Interviewer: What chemical problem does this site on the Rhodobacterales dTDP-4-dehydrorhamnose 3,5-epimerase pose?

Designer: It offers the edge of a beta strand, whose backbone groups need precisely aligned hydrogen-bond partners, flanked by both greasy and charged side chains. Every structure and outcome here is computed, with no binding measured.

Interviewer: The target sequence is: MKISPLPIAGAYHIVPEKLGDNRGAFARLFCNERFAEQGLNIEWAQMNLSRSAQKGTLRGLHFQRPPFSEVKLVRAVTGKVFDVLVDLREGSKTYGAHCGVILDSDQLEALYIPQGCAHGFQTLTDDVELHYMHSAPYAPDHEGGIRFDDPTLSIRWPLGVTETSPRDRALPLFSDIKPITL

The starting minibinder is: GELRIVYGRNISKKVFLRFEIYDNGEGEVSIFAFSRGETREFILQNPTAEDVLEVIRKVEKEVEELVEEEERQ

Modelled complex:
Amino acid sequence: MKISPLPIAGAYHIVPEKLGDNRGAFARLFCNERFAEQGLNIEWAQMNLSRSAQKGTLRGLHFQRPPFSEVKLVRAVTGKVFDVLVDLREGSKTYGAHCGVILDSDQLEALYIPQGCAHGFQTLTDDVELHYMHSAPYAPDHEGGIRFDDPTLSIRWPLGVTETSPRDRALPLFSDIKPITL
Amino acid sequence: GELRIVYGRNISKKVFLRFEIYDNGEGEVSIFAFSRGETREFILQNPTAEDVLEVIRKVEKEVEELVEEEERQ
């Protein structure tokens, strides 16, 4: 398991070691000892699966505020996605920065997103499946979001957007977001 | 090469920094000031997150000057 830091503190690109041959493979997706050695979260409240049929589908940007702030581990298990975090932490040296990572299911790549960050993605293939691990339960009264096309964040999504939700199109601008205090 | 990792930061309303890492191991760093359209590029081989941060520190003075110029306009 390769755990590589990203230029936003507490964010990591995680690639499991695949073992096997042409008949099949085994990969350890999570190991509490390996995560603990790096100071990463080892307790998970929920695991979720999402499926997106259409290439170019965009979801986000979403976060939860304390006391339901969450760590997310987002993994591509089918297809390919451009996965993004935005640093919303008050006092962070990278406040307002974003990091995007191509997650390929062939390598079972994952993005580890620390508390106080927003998350979103754009699918790069049809039939994308993402596996999520969350350190906190879903808390709709503590949800927030930022428009995916926010001009301050200036996120360059790889494709034209083919599908979004009315909710995500109605999210506020980054300039209207209060920094997250952890 | 294909794009793998992006880091982006808006320094002000008119100045942003972008770092792109490709699957061939090349990294490119760009600084864009909207009023001037100016771009600076640095090409790195197999950059780590620390390499990215070090490049940002090295250009910090130039970025600060661009921010001051953009805010005056």
């Amino acid at each position: 398991m390769k755990i590589s830091p990203l230029p936003i503190a507490g964010a990591y690109h995680i690639v499991p070691e695949k073992l096997g041959d042409n008949r099949g493979a085994f990969a350890r997706l999570f190991c509490n000892e390996r995560f603990a050695e790096q100071g990463l979260n080892i307790e998970w409240a929920q695991m979720n699966l999402s499926r997106s049929a259409q290439k170019g589908t965009l979801r986000g940007l979403h976060f939860q505020r304390p006391p339901f702030s969450e760590v997310k581990l987002v993994r591509a298990v089918t297809g390919k996605v451009f996965d993004v975090l935005v640093d919303l932490r008050e006092g962070s040296k990278t406040y307002g920065a974003h990091c995007g990572v191509i997650l390929d299911s062939d390598q079972l790549e994952a993005l580890y997103i620390p508390q106080g960050c927003a998350h979103g993605f754009q699918t790069l293939t049809d039939d994308v499946e993402l596996h999520y691990m969350h350190s906190a339960p879903y808390a709709p009264d503590h949800e927030g979001g930022i428009r995916f096309d926010d001009p301050t964040l200036s996120i360059r999504w790889p494709l034209g957007v083919t599908e979004t939700s009315p909710r995500d199109r109605a999210l506020p601008l980054f300039s209207d977001i209060k920094p997250i205090t952890l | 090469g294909e794009l793998r990792i992006v880091y982006g930061r808006n320094i002000s309303k008119k100045v942003f920094l972008r770092f792109e890492i490709y699957d061939n191991g090349e990294g490119e760093v760009s600084i864009f000031a909207f009023s001037r359209g100016e771009t600076r590029e640095f090409i790195l081989q197999n950059p780590t997150a620390e390499d990215v941060l070090e490049v940002i520190r090295k250009v910090e003075k130039e970025v600060e000057e661009l921010v001051e110029e953009e805010e005056r306009q």

How do they meet?

Designer: The binder's first strand pairs with that edge, joining the backbones of Arg4, Val6 and Gly8 to target Ile102, Gly100 and His98, respectively. Binder Arg4 also forms a salt bridge with target Glu109, while the helix rests against target Pro5, Leu6 and Pro7.

Interviewer: What do the binder edits I5Y and N10H do in the opening round?

Designer: Predicted binding is about the same, so the start remains the parent sequence. On the first strand, Tyr5 keeps isoleucine's contacts with target Leu6 and Val101 and adds Pro7. His10, like asparagine, hydrogen-bonds to the backbone of target Thr152.

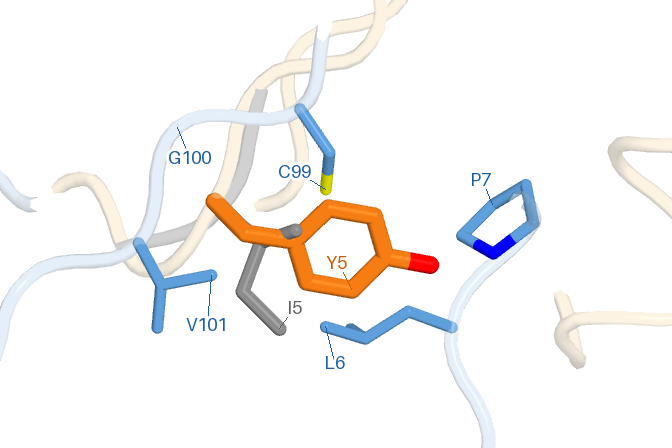
I5Y, with the old side chain gray, the new one orange, and target residues including Leu6, Pro7 and Val101 blue. In every panel, a dashed line is a polar contact in that particular model; the text counts only contacts that most of the models share.

Interviewer: And E2D, near the start of that strand?

Designer: The modelled interaction hardly changes, and the edit is dropped. Glu2 only grazes target Lys80 and the shorter aspartate makes no lasting contact, so little seems to be at stake.

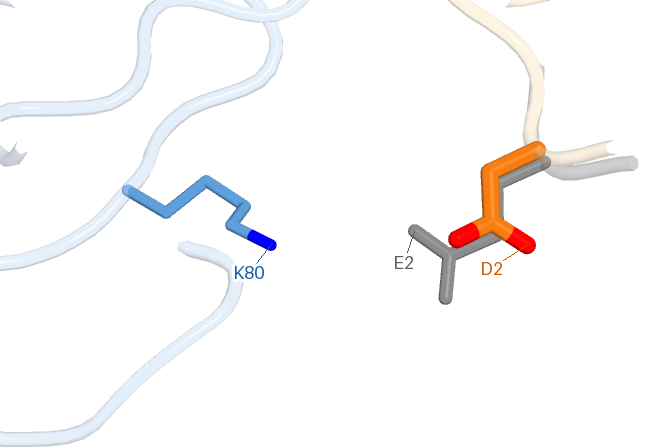
E2D beside target Lys80.

Interviewer: How do R4E and G8S fare?

Designer: The pair is predicted to bind far worse. Both positions pair with the target strand in the parent sequence, but the variant cannot be placed reliably. Glutamate could repel target Glu109 and serine could crowd target His98, though this round cannot separate the two.

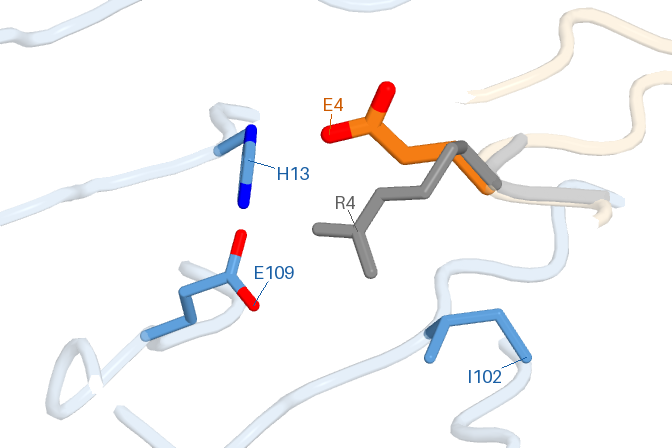
R4E with target His13, Ile102 and Glu109.

Interviewer: What about F32Y in the third strand and E54R in the helix?

Designer: Together they outperform in silico, and both enter the parent sequence. Neither position holds a target contact before or after. Elsewhere, binder Phe16 meets target Thr152 and binder Glu38 forms a salt bridge with target Arg156, while binder Arg9 loses its hydrogen bond to target Lys93. The benefit looks indirect.

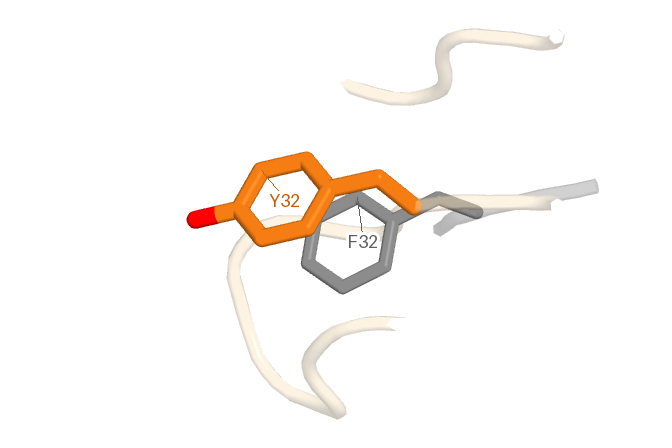
F32Y, with no target residue near enough to draw.

Interviewer: What follows from R9Y with A49I?

Designer: The modelled interaction gets weaker. Tyr9 keeps arginine's contact with target Ala97 and adds Thr94 and a bond to the Lys93 backbone. In the helix, however, Ile49 loses alanine's contacts with target Leu6 and Pro7, and binder Ile5 leaves target Leu6 and Val101. The lost nonpolar packing may outweigh the gains.

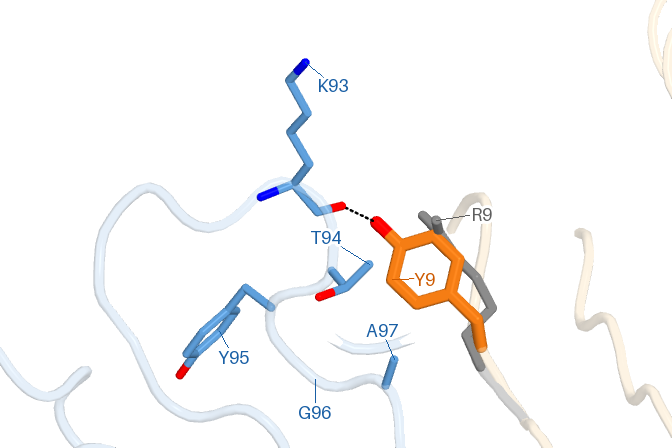
R9Y near target Lys93, Thr94 and Ala97.

Interviewer: Does the loop edit N24D matter?

Designer: It underperforms in silico. Neither residue engages the target, yet binder Phe16 parts from target Thr152, and binder Glu38 from target Arg156. How the added charge would cause that is unclear.

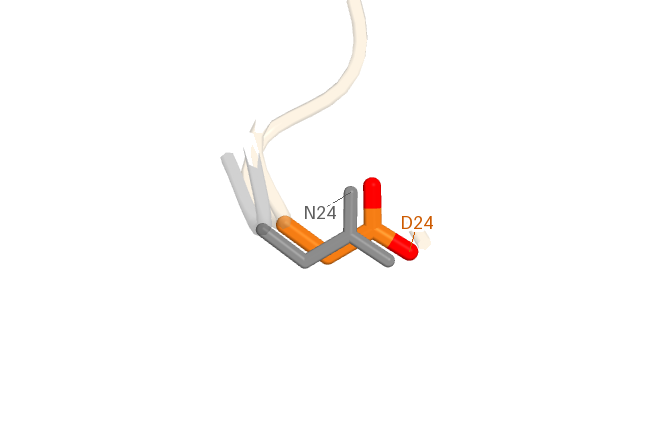
N24D, with no target residue within drawing range.

Interviewer: Back on the first strand, what do G8T and N10Y give?

Designer: A much weaker modelled interaction. Thr8 preserves the backbone pairing with target His98 but brings a side chain against it, where glycine has none. Tyr10 trades asparagine's contact with target Thr152 for packing and a hydrogen bond at Ser154, and binder Phe16 and Glu38 lose their partners. Crowding is plausible, from either edit.

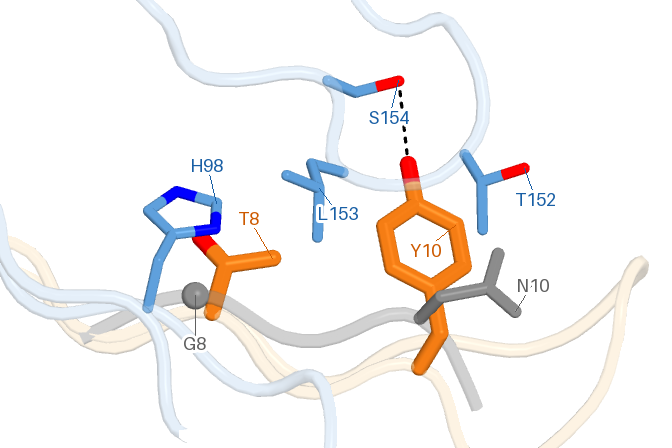
G8T and N10Y with target His98, Thr152, Leu153 and Ser154.

Interviewer: How does the round with R9V, E38D and A49M go?

Designer: That design is predicted to bind worse. Val9 still touches target Ala97, and Met49 still touches target Leu6 and Pro7, though binder Val52 loses Pro7. On the fourth strand, Asp38 gives up glutamate's salt bridge to target Arg156, perhaps because it is shorter. No single edit can be blamed.

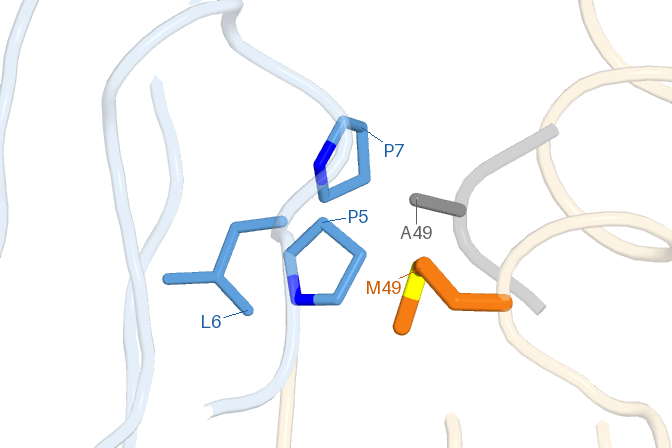
A49M beside target Pro5, Leu6 and Pro7.

Interviewer: And N24D combined with F34K and L66E?

Designer: The modelled interaction gets stronger, and all three are carried forward. These loop, third-strand and helix positions make no stable target contact in either form. Binder Arg9 and Asn10 gain hydrogen bonds to the backbones of target Lys93 and Thr152, while some first-strand packing disappears. Since N24D alone underperforms, its companions or the combination presumably account for the gain.

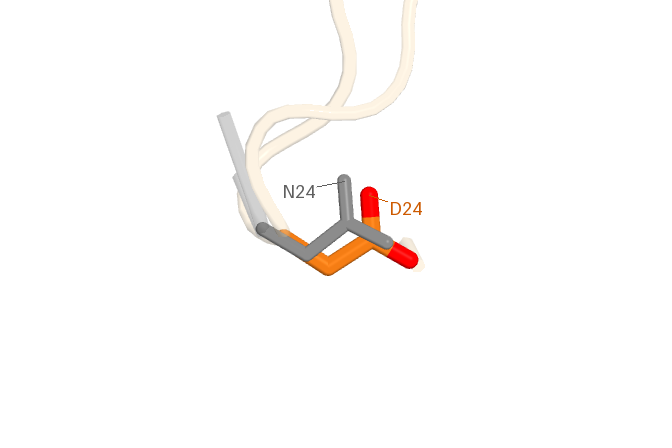
N24D, with no target residue close enough to show.

Interviewer: What happens with R4Y, V6R and E20K?

Designer: They underperform badly in silico, leaving no trustworthy binding arrangement. Tyrosine cannot replace the charge that Arg4 offers target Glu109, and arginine puts a charge where Val6 lies against target Phe82. On the second strand, lysine reverses the charge of Glu20, the partner of target Arg156. Any of these could contribute.

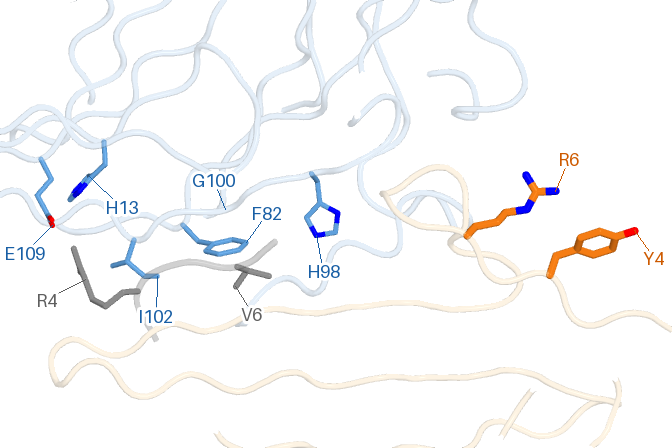
V6R and R4Y laid onto the earlier design's pose, near target Phe82, Ile102 and Glu109.

Interviewer: How about N10H with E20D?

Designer: Predicted binding is worse. His10 keeps the hydrogen bond to target Thr152 and adds packing there. Asp20 loses the salt bridge to target Arg156, and binder Arg18 loses its bond to the backbone of target Ser154. The earlier tolerance of His10 points toward E20D, without isolating it.

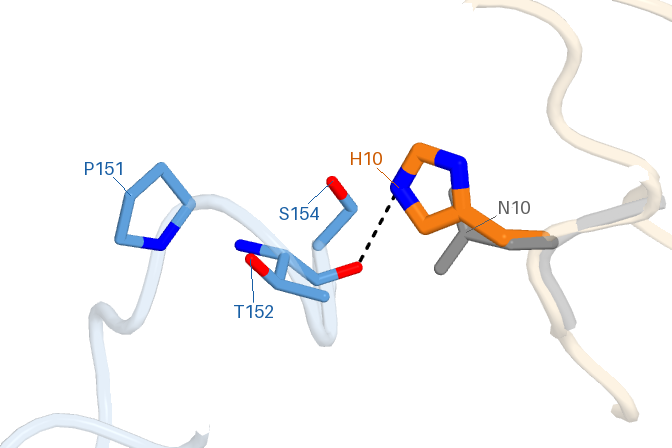
N10H near target Pro151, Thr152 and Ser154.

Interviewer: Where do R4I, G8H and R9E lead?

Designer: To a weaker modelled interaction. Backbone pairing survives, but Ile4 lacks arginine's salt bridge to target Glu109 and its extra hydrogen bond to Ile102. His8 presses against target His98, and Glu9 keeps target Ala97 but loses the bond to Lys93. Both lost polar contacts and added bulk may count.

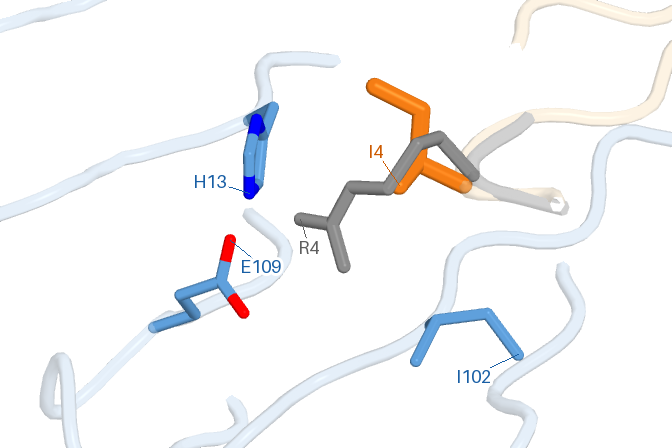
R4I with target His13, Ile102 and Glu109.

Interviewer: What is the result of R9K, F16Y and E20S?

Designer: Roughly a tie in silico, so the parent sequence stays. Lys9 reproduces arginine's contacts. On the second strand, Tyr16 still lies against target Ser154 and adds hydrogen bonds to the Leu153 and Ser154 backbone. Ser20 forfeits the salt bridge to target Arg156, which suggests that bridge is dispensable or can be offset.

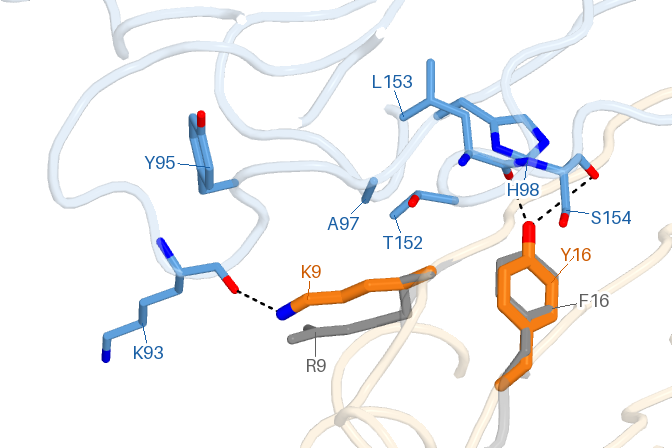
F16Y and R9K with target Lys93, Ala97, Leu153 and Ser154.

Interviewer: And V6A, R18H and Y32F?

Designer: They leave predicted binding about level and are not kept. Ala6 retains valine's contacts with target Phe82 and Gly100. His18 loses the bond to target Ser154 but removes a like charge beside target Arg156, while Phe32 rests against that arginine instead of hydrogen-bonding to it. Gains and losses may cancel.

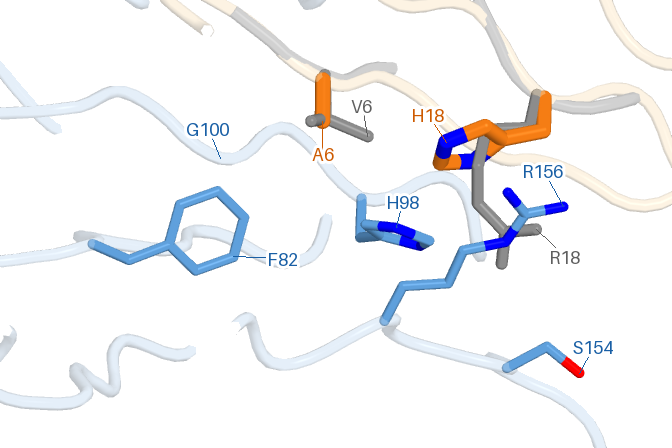
V6A and R18H with target Phe82, Gly100, Ser154 and Arg156.

Interviewer: What do R4K, Y7W and G8S do?

Designer: The modelled interaction gets far weaker. Lys4 preserves arginine's contacts. Trp7 loses tyrosine's contact with target Ile8 but bonds to the Pro7 backbone, and Ser8 adds a side chain against target His98. Every variant replacing Gly8 has underperformed, suggesting tight space there, although other edits always accompany it.

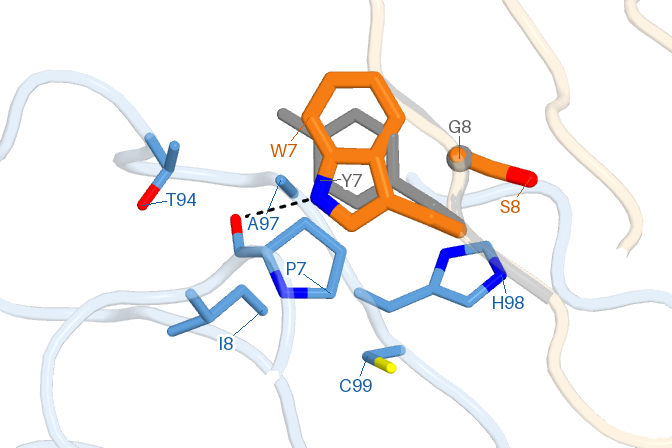
Y7W and G8S near target Pro7, Ile8, Ala97 and His98.

Interviewer: How does V6L behave alone?

Designer: It performs much like the parent sequence in silico, and valine stays. Leucine keeps the packing against target Phe82 and the backbone bond to Gly100, so this spot appears to accept nonpolar side chains of different sizes.

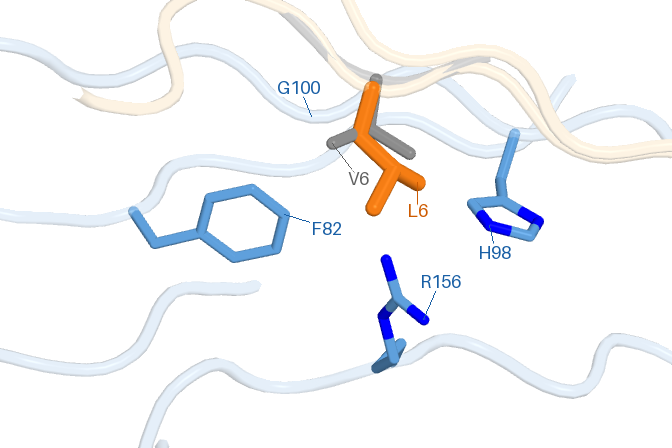
V6L with target Phe82, His98 and Gly100.

Interviewer: And V15T, on the second strand?

Designer: It is predicted to bind far better and is kept. Neither valine nor the similarly shaped but polar threonine makes a persistent target contact. In the helix, Ala49 gains target Ser4 and Pro5, and Glu50 also reaches Pro5. Meanwhile binder Tyr7, Arg9 and Glu20 lose contacts with target Ala97, Lys93 and Arg156, respectively. The binder may settle differently, but the contacts do not explain so large a gain.

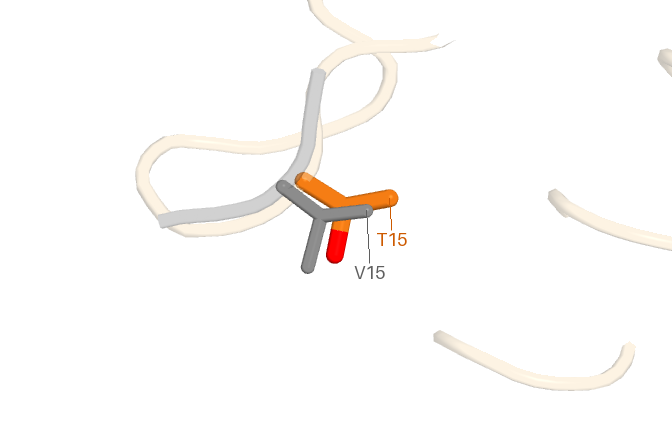
V15T, with no target residue near enough to appear.

Interviewer: Which design comes out best overall?

Designer: The one carrying V15T, N24D, F32Y, F34K, E54R and L66E, which is predicted to bind far better than the start, with a confidently modelled interface. Its sequence is: GELRIVYGRNISKKTFLRFEIYDDGEGEVSIYAKSRGETREFILQNPTAEDVLRVIRKVEKEVEEEVEEEERQ

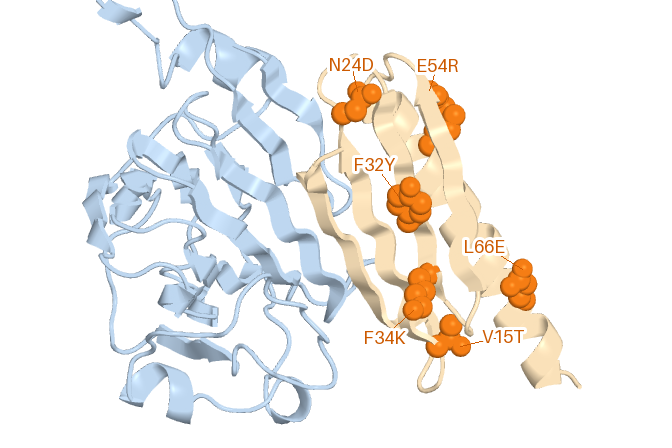
The whole final complex, with the target pale blue, the binder pale orange and side chains that differ from the start as orange spheres.

Interviewer: So what does this target want from a binder?

Designer: The predictions favor a first strand paired with target His98, Gly100 and Ile102. Along it, they favor a positive side chain at position 4 for target Glu109, a modest nonpolar one at 6 for target Phe82, glycine at 8, and arginine or lysine at 9. Binder Ile5 and Tyr7 cover target Leu6 through Ile8, and a polar residue at 10 bonds to target Thr152. Binder Phe16 and Arg18 meet target Ser154, while helix residues Ala49, Glu50, Leu53, Ile56 and Arg57 cover target Ser4 through Pro7.

They disfavor a side chain at position 8, loss of the positive charge at 4 or 9, arginine at 6 and extra bulk at 49, though all of that is inferred from combined edits. Every predicted gain comes from positions without steady target contact when edited, so the models favor preserving the paired strand while varying the scaffold around it.